Student: The target is DNA polymerase III subunit epsilon from Thermotogota: MIWNDTLFFVVDTETTGTDPFGGDRIVEIAAVPVFKGKIFMNKAFHSLVNPHVRIPALIQKVHGITNEEIEEAPDMGTVYENFRDYVKGSVLVFHNANFDLAFLDMMAKETGNFPITNFYIDTLDISEEIFGRPHSLKWLCERLGIKDKIEHRALLDAKVTAKVFVRLIRLLGEHKVDDFIRRKRG

The starting minibinder is: QGATLEDFLEPSPEELEMLAKMSPEERQRYADEQFAEFREASARMKRRVRRIVRYFETGIILSEDDD

The predicted pose of the binder on its target:
């Protein structure tokens, strides 16, 4: 059964804005592993990223990451290569996959790396199947009884998303998880 | 670094019942086993990807991969 034999990594990012084609870039990335319905927090990947793009003051108020912190962070190429290698062979999980994948594709392009080719799941798709709509992460937490707060920090929000993912699959039925696995179009 | 039960989020109700009956030593052994299974699954998936890449680079199929 796919659920018991597959390593999932739940990925979240923080960025300088919402448009990777308009110059916005990743400043924080986390990947939290899920295996056999358990979340292995001590095996998470986490890094700040120096994209050599400044964080606007309004965005800094959202996640609290400062321009001083990203100046000391590893470069995009180093973080991308380490992330790609860490999650190699796994199925990625996102809440709103198109957002994070667009930023990851830009990160690959600007650093001369091949894009992420992992299969992936979008929890919005599962939400639509179970609840009739692609609900927000906050709504899903409330519906599923998850009391963790969304902190707008990649590791903490990836943990919350992992809890959502596991509970959604328990509601859906573990045998149905492969119906939601997607391949990214080139 | 030894795994701890606090590193497990979202155990199933069946797992919670099982863990409640275990001694602290038994719980630590269970945790170590779960992390060992995680590491084996991770290594297996990375070997499959590496085997596919090597085949496209060399044309050689590595026949001793035990999945």
């Amino acid at each position: 059964m796919i659920w018991n034999d597959t390593l999932f990594f739940v990925v979240d990012t923080e960025t300088t804005g919402t448009d990777p084609f308009g110059g916005d870039r990743i400043v924080e990335i986390a990947a939290v592993p899920v295996f056999k319905g358990k979340i292995f927090m001590n095996k998470a990947f986490h890094s700040l990223v120096n994209p050599h793009v400044r964080i606007p003051a309004l965005i800094q108020k959202v996640h609290g990451i400062t321009n001083e912190e990203i100046e000391e962070a590893p470069d995009m190429g180093t973080v991308y290569e380490n992330f790609r290698d860490y999650v190699k062979g796994s199925v990625l999980v996102f809440h709103n996959a198109n957002f994070d994948l667009a930023f990851l594709d830009m990160m690959a392009k600007e650093t001369g790396n091949f894009p992420i080719t992992n299969f992936y799941i979008d929890t919005l798709d599962i939400s639509e199947e179970i609840f009739g709509r692609p609900h927000s992460l906050k709504w899903l937490c409330e519906r599923l009884g998850i009391k963790d707060k969304i902190e707008h920090r990649a590791l903490l929000d990836a943990k919350v998303t992992a809890k959502v993912f596991v509970r959604l699959i328990r509601l859906l039925g573990e045998h149905k998880v492969d119906d939601f696995i997607r391949r990214k179009r080139g | 670094q030894g795994a701890t039960l606090e590193d497990f989020l979202e155990p199933s109700p069946e797992e919670l019942e099982m863990l409640a009956k275990m001694s602290p030593e038994e719980r630590q052994r269970y945790a170590d086993e779960q992390f060992a299974e995680f590491r084996e699954a991770s290594a297996r998936m990375k070997r499959r990807v590496r085997r596919i890449v090597r085949y496209f680079e060399t044309g050689i199929i590595l026949s001793e991969d035990d999945d």

Tutor: Every structure and outcome here is predicted, and none is measured.

Student: The first step is L9I on the binder. Does it improve binding to the target?

Tutor: No, predicted binding gets worse. L9 sits in a loop, hydrogen-bonding backbone to backbone with target I39 and resting against I39, M41 and K159. The variant has no reliable placement. Isoleucine is just as greasy, so its branching near the backbone may be the problem.

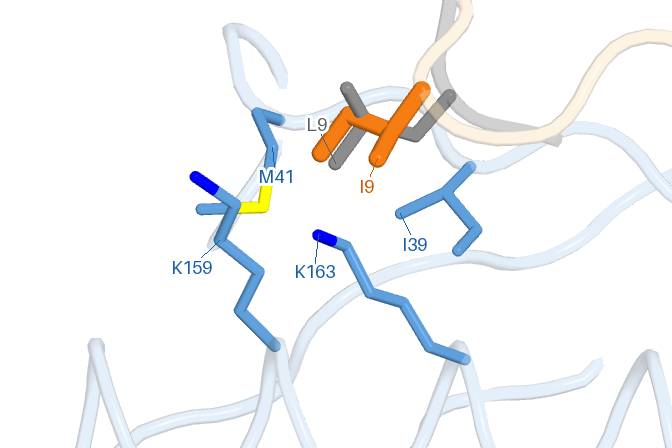
L9I is shown with the old side chain gray, the new one orange, and target I39, M41, K159 and K163 blue. Dashes in these pictures mark polar contacts in a single prediction; the text follows the consensus of the predictions, so the two can differ.

Student: Estimate whether A41Y improves, impairs or maintains binding.

Tutor: It likely impairs it greatly. A41, in the binder's second helix, lies against target F35. With tyrosine the binding mode becomes uncertain, perhaps because the ring needs more room than this spot offers.

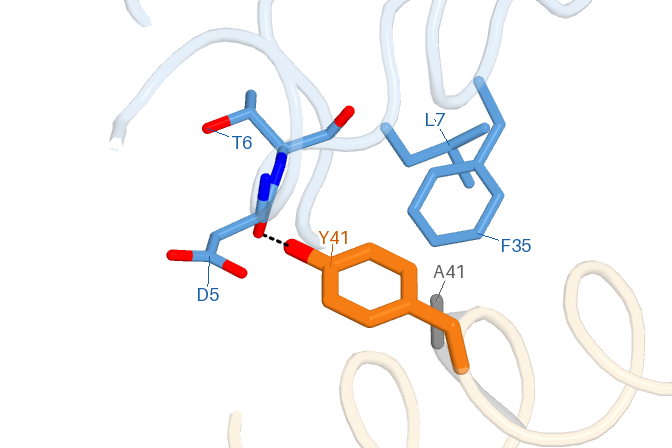
A41Y is shown near target D5, T6, L7 and F35.

Student: Is E10Q harmful or helpful to the complex?

Tutor: Very harmful, by prediction. The loop residue E10 forms salt bridges with target R167 and R170 and touches I39 and K163. The variant cannot be placed reliably. Glutamine presumably gives up the charge attraction and offers nothing in exchange.

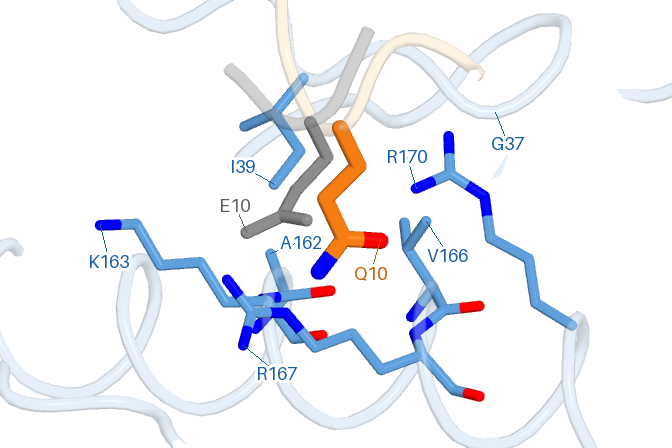
E10Q is overlaid on the earlier pose, near target I39, K163, R167 and R170.

Student: Does E37L improve binding?

Tutor: No, computed binding is far worse. E37 reaches from the second helix to form a salt bridge with target K36. Leucine cannot pair with that charge, which may be why no dependable complex emerges.

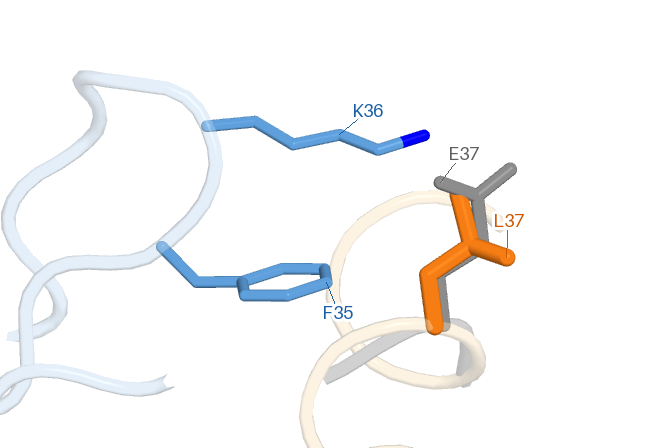
E37L is shown beside target F35 and K36.

Student: What is your estimate for F38R?

Tutor: It likely impairs binding severely. F38, on the same helix, nestles among target L7, P33, F35, F40 and K43. The arginine variant has no convincing fit, plausibly because it brings a positive charge into a mostly hydrophobic patch edged by lysines.

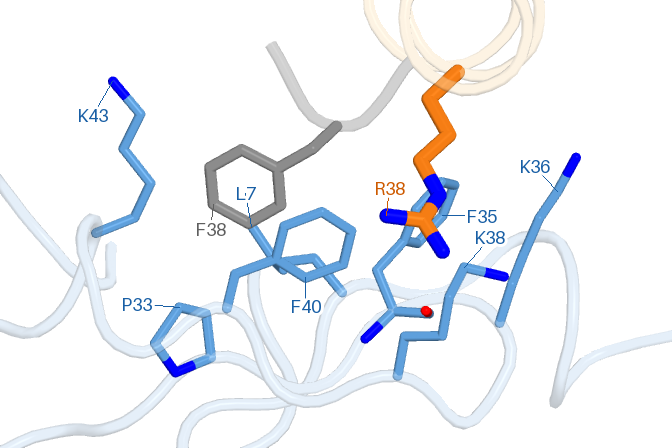
F38R is overlaid on the earlier pose, among target L7, P33, F35, F40 and K43.

Student: Is F8M harmful or helpful?

Tutor: Neither; it is predicted to be roughly neutral. The loop's F8 touches target K38 and F40, while methionine keeps only F40. A flexible hydrophobic side chain seems adequate, but the current lead retains phenylalanine.

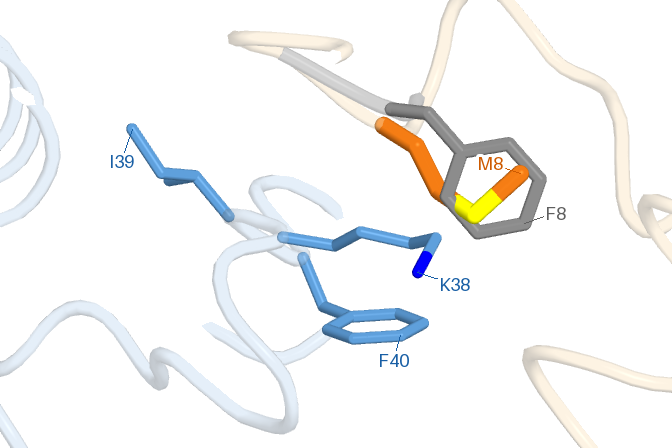
F8M is shown with target K38, I39 and F40.

Student: Does F38N improve binding?

Tutor: No, it is expected to bind far worse, and its placement is uncertain. Small, polar asparagine probably cannot cover target L7, P33, F35 and F40 as the ring does. Together with F38R, this suggests a need for hydrophobic bulk here.

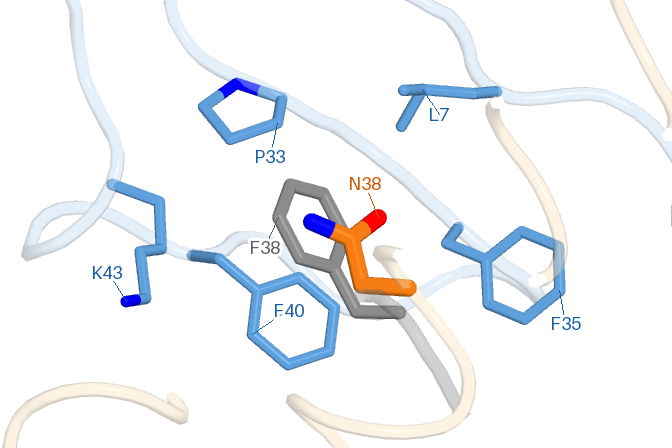
F38N is shown among target L7, P33, F35, F40 and K43.

Student: Would R44H improve, impair or maintain binding?

Tutor: It likely impairs it. R44, in the second helix, only grazes target D5, yet the variant has no trustworthy pose. So slight a contact doesn't explain the result, though longer-range charge attraction might matter.

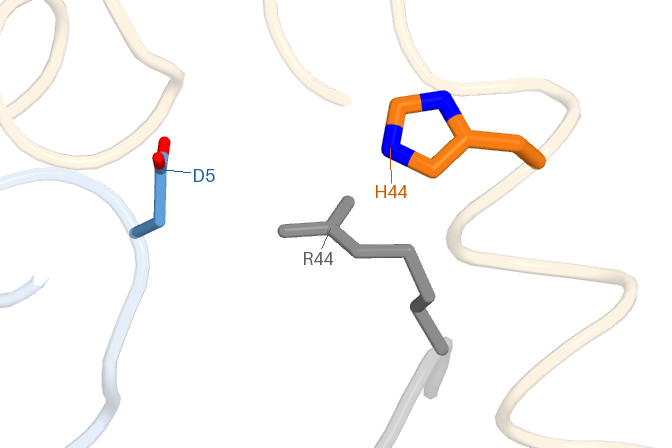
R44H is overlaid on the earlier pose, near target D5.

Student: Is D7P harmful or helpful?

Tutor: Very harmful, in the prediction. D7, in the binder's loop, touches and hydrogen-bonds to target N42. The proline variant lacks a reliable fit, perhaps because proline removes the polar side chain and backbone NH while restricting the loop's shape.

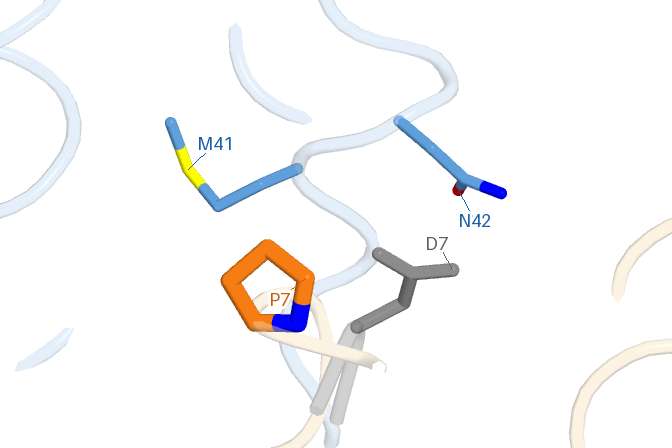
D7P is shown beside target M41 and N42.

Student: Does P11D improve binding?

Tutor: No, modelled binding is worse, with the arrangement left unresolved. P11 only brushes target R170, so its contacts say little. Proline may hold the binder's loop in a useful shape, a benefit that adding an acid near the target's arginines apparently cannot replace.

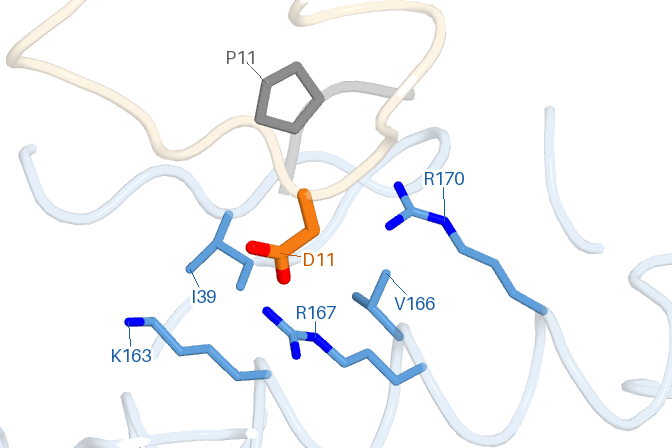
P11D is shown near target K163, V166, R167 and R170.

Student: Estimate what K46M does to binding.

Tutor: It likely improves it greatly, and this variant replaces the starting design as the current lead. K46, in the second helix, only skims target D85, Y86 and K88, whereas methionine settles against T6, G89 and V91. An uncharged, flexible chain probably suits that surface better.

The whole binder also shifts. Its D32 gains a salt bridge with target K43, and its F35 meets target L7 and F9. Meanwhile binder E10 loses contact with target K163, and binder Q34 loses its packing and hydrogen bond with target K38. The gain may therefore owe something to the new seating too.

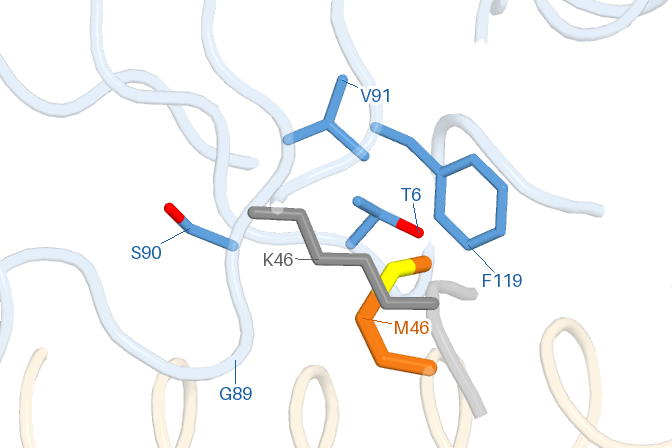
K46M is shown with the old binder overlaid on the new pose, near target T6, G89, V91 and F119.

Student: Is A43M harmful or helpful to this complex?

Tutor: Neither; predicted binding is about the same. A43, in the second helix, scarcely reaches target G89. Methionine lies against target K88 and G89, and binder F35 picks up target Y86. Extra contact need not mean a better design, and the current lead keeps alanine.

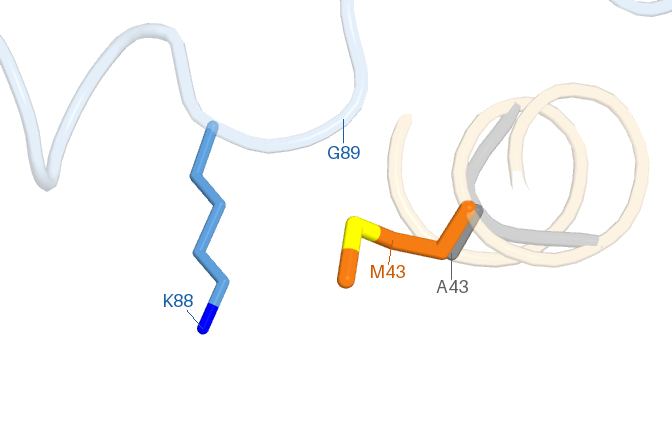
A43M is shown beside target K88 and G89.

Student: Does R50Q improve binding?

Tutor: No, it's computed to be roughly neutral, so R50 stays. Farther along that helix, arginine leans on target F119, while glutamine hardly reaches it. That contact seems to contribute little.

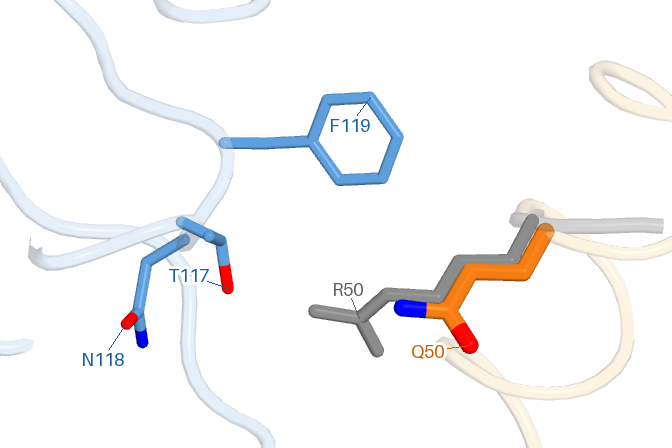
R50Q is shown with target T117, N118 and F119.

Student: Estimate whether D7F improves, impairs or maintains binding.

Tutor: It likely impairs it. In the current lead, D7 touches target N42 and shares a backbone hydrogen bond with target M41. Phenylalanine keeps the N42 contact but loses that bond. Binder L9 gains target K163, while binder A41 loses target F35. As with D7P, the edit may disturb how the loop lies along the target.

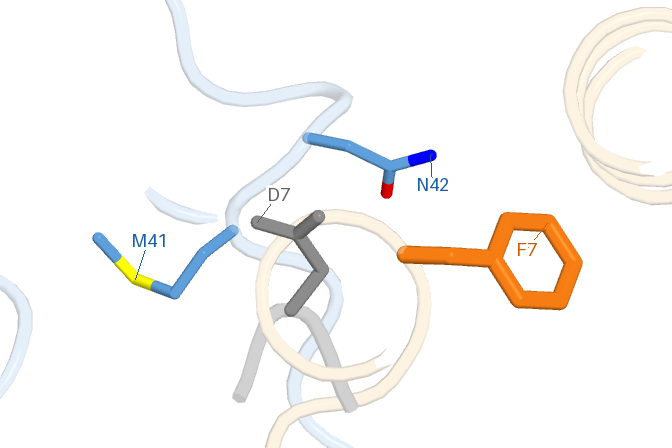
D7F is shown beside target M41 and N42.

Student: Is S42N harmful or helpful?

Tutor: It is predicted to be very harmful. S42, in the second helix, sits against target T6 and L7 and hydrogen-bonds to the backbone of D5, L7 and G89. The variant has no dependable placement. Asparagine is also polar, but probably too large for this close network.

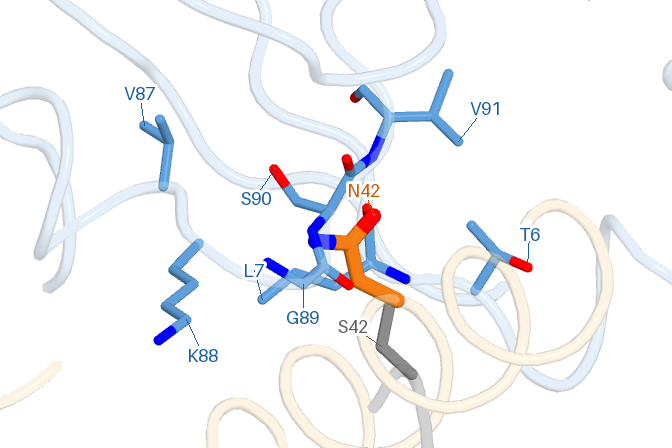
S42N is overlaid on the earlier pose, near target T6, L7, G89 and V91.

Student: Does R39V improve binding?

Tutor: No, expected binding is far worse. In the current lead, R39 extends from the second helix to hydrogen-bond with the backbone of target Y86. Valine cannot make that side-chain bond and is less suited to a helix, and either could explain why the complex becomes uncertain.

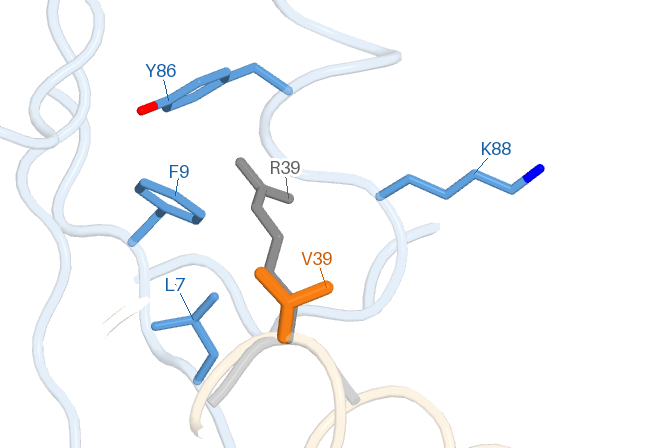
R39V is overlaid on the earlier pose, near target L7, F9, Y86 and K88.

Student: And your estimate for the step R50V?

Tutor: It likely maintains binding, and the current lead is unchanged. Valine touches target F119, as arginine does. Taken with R50Q, this suggests that the position needs neither length nor charge.

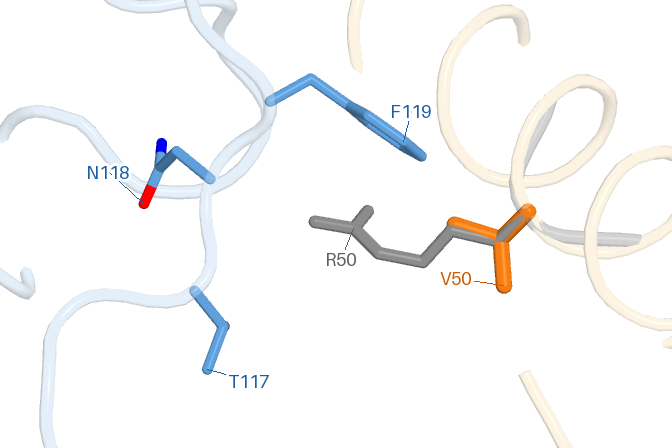
R50V is shown with target T117, N118 and F119.

Student: Is E10F harmful or helpful?

Tutor: Helpful, by prediction, and it joins K46M in the current lead. Before this step, E10 touches target I39 and V166 and forms salt bridges with R167 and R170. Phenylalanine gives up those bridges but lies against I39, K163, V166 and R167, while binder F35 gains target Y86.

The ring plausibly repays the lost charge by covering hydrophobic residues and the carbon stems of lysine and arginine, which glutamine would do poorly. E10Q comes before the shift in pose, however, so that comparison is imperfect.

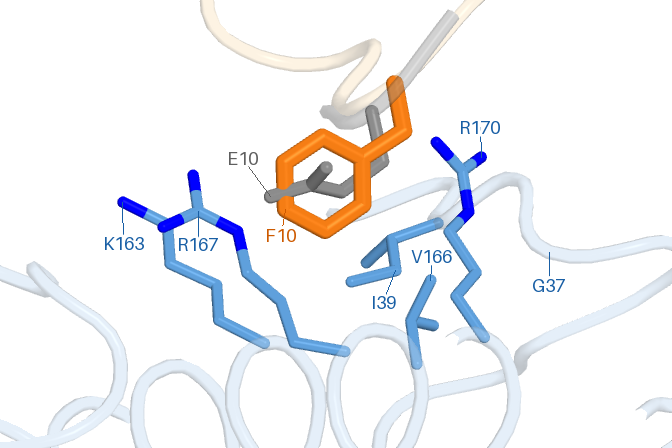
E10F is shown among target I39, K163, V166, R167 and R170.

Student: Which design is best overall?

Tutor: K46M/E10F, predicted to bind far better than the start: QGATLEDFLFPSPEELEMLAKMSPEERQRYADEQFAEFREASARMMRRVRRIVRYFETGIILSEDDD

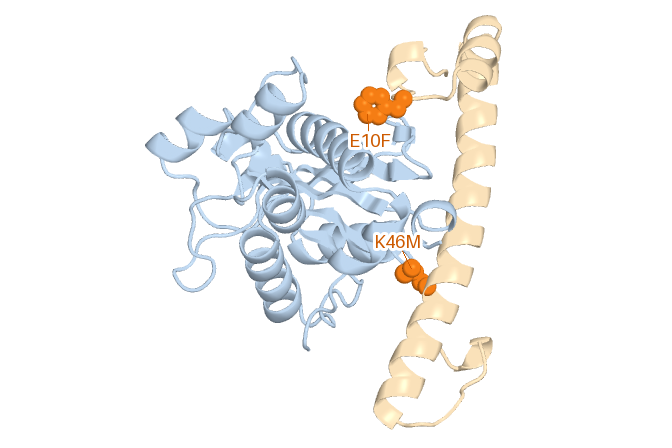
The final complex shows the target pale blue, the binder pale orange, and the K46M/E10F side chains as orange spheres.

Student: What does this target want from a binder?

Tutor: The predictions favor a loop and a helix that combine hydrophobic packing with hydrogen bonds to the target's backbone. In the loop, they favor D7 and L9, bonded to target M41 and I39, and an aromatic ring at position 10. In the helix, they favor F38 against target F35 and F40, methionine at 46 near target V91, a small residue at 41, and R39 and S42 for hydrogen bonding. Binder E37 and R44 also seem worth keeping, though that evidence comes from the starting pose.

Binder positions 8, 43 and 50 tolerate the edits tried, without gain. The predictions argue against polar residues at 38, extra bulk at 41 or 42, valine at 39, edits that may reshape the loop at 7, 9 or 11, and removing the charge at 10 without adding packing in return.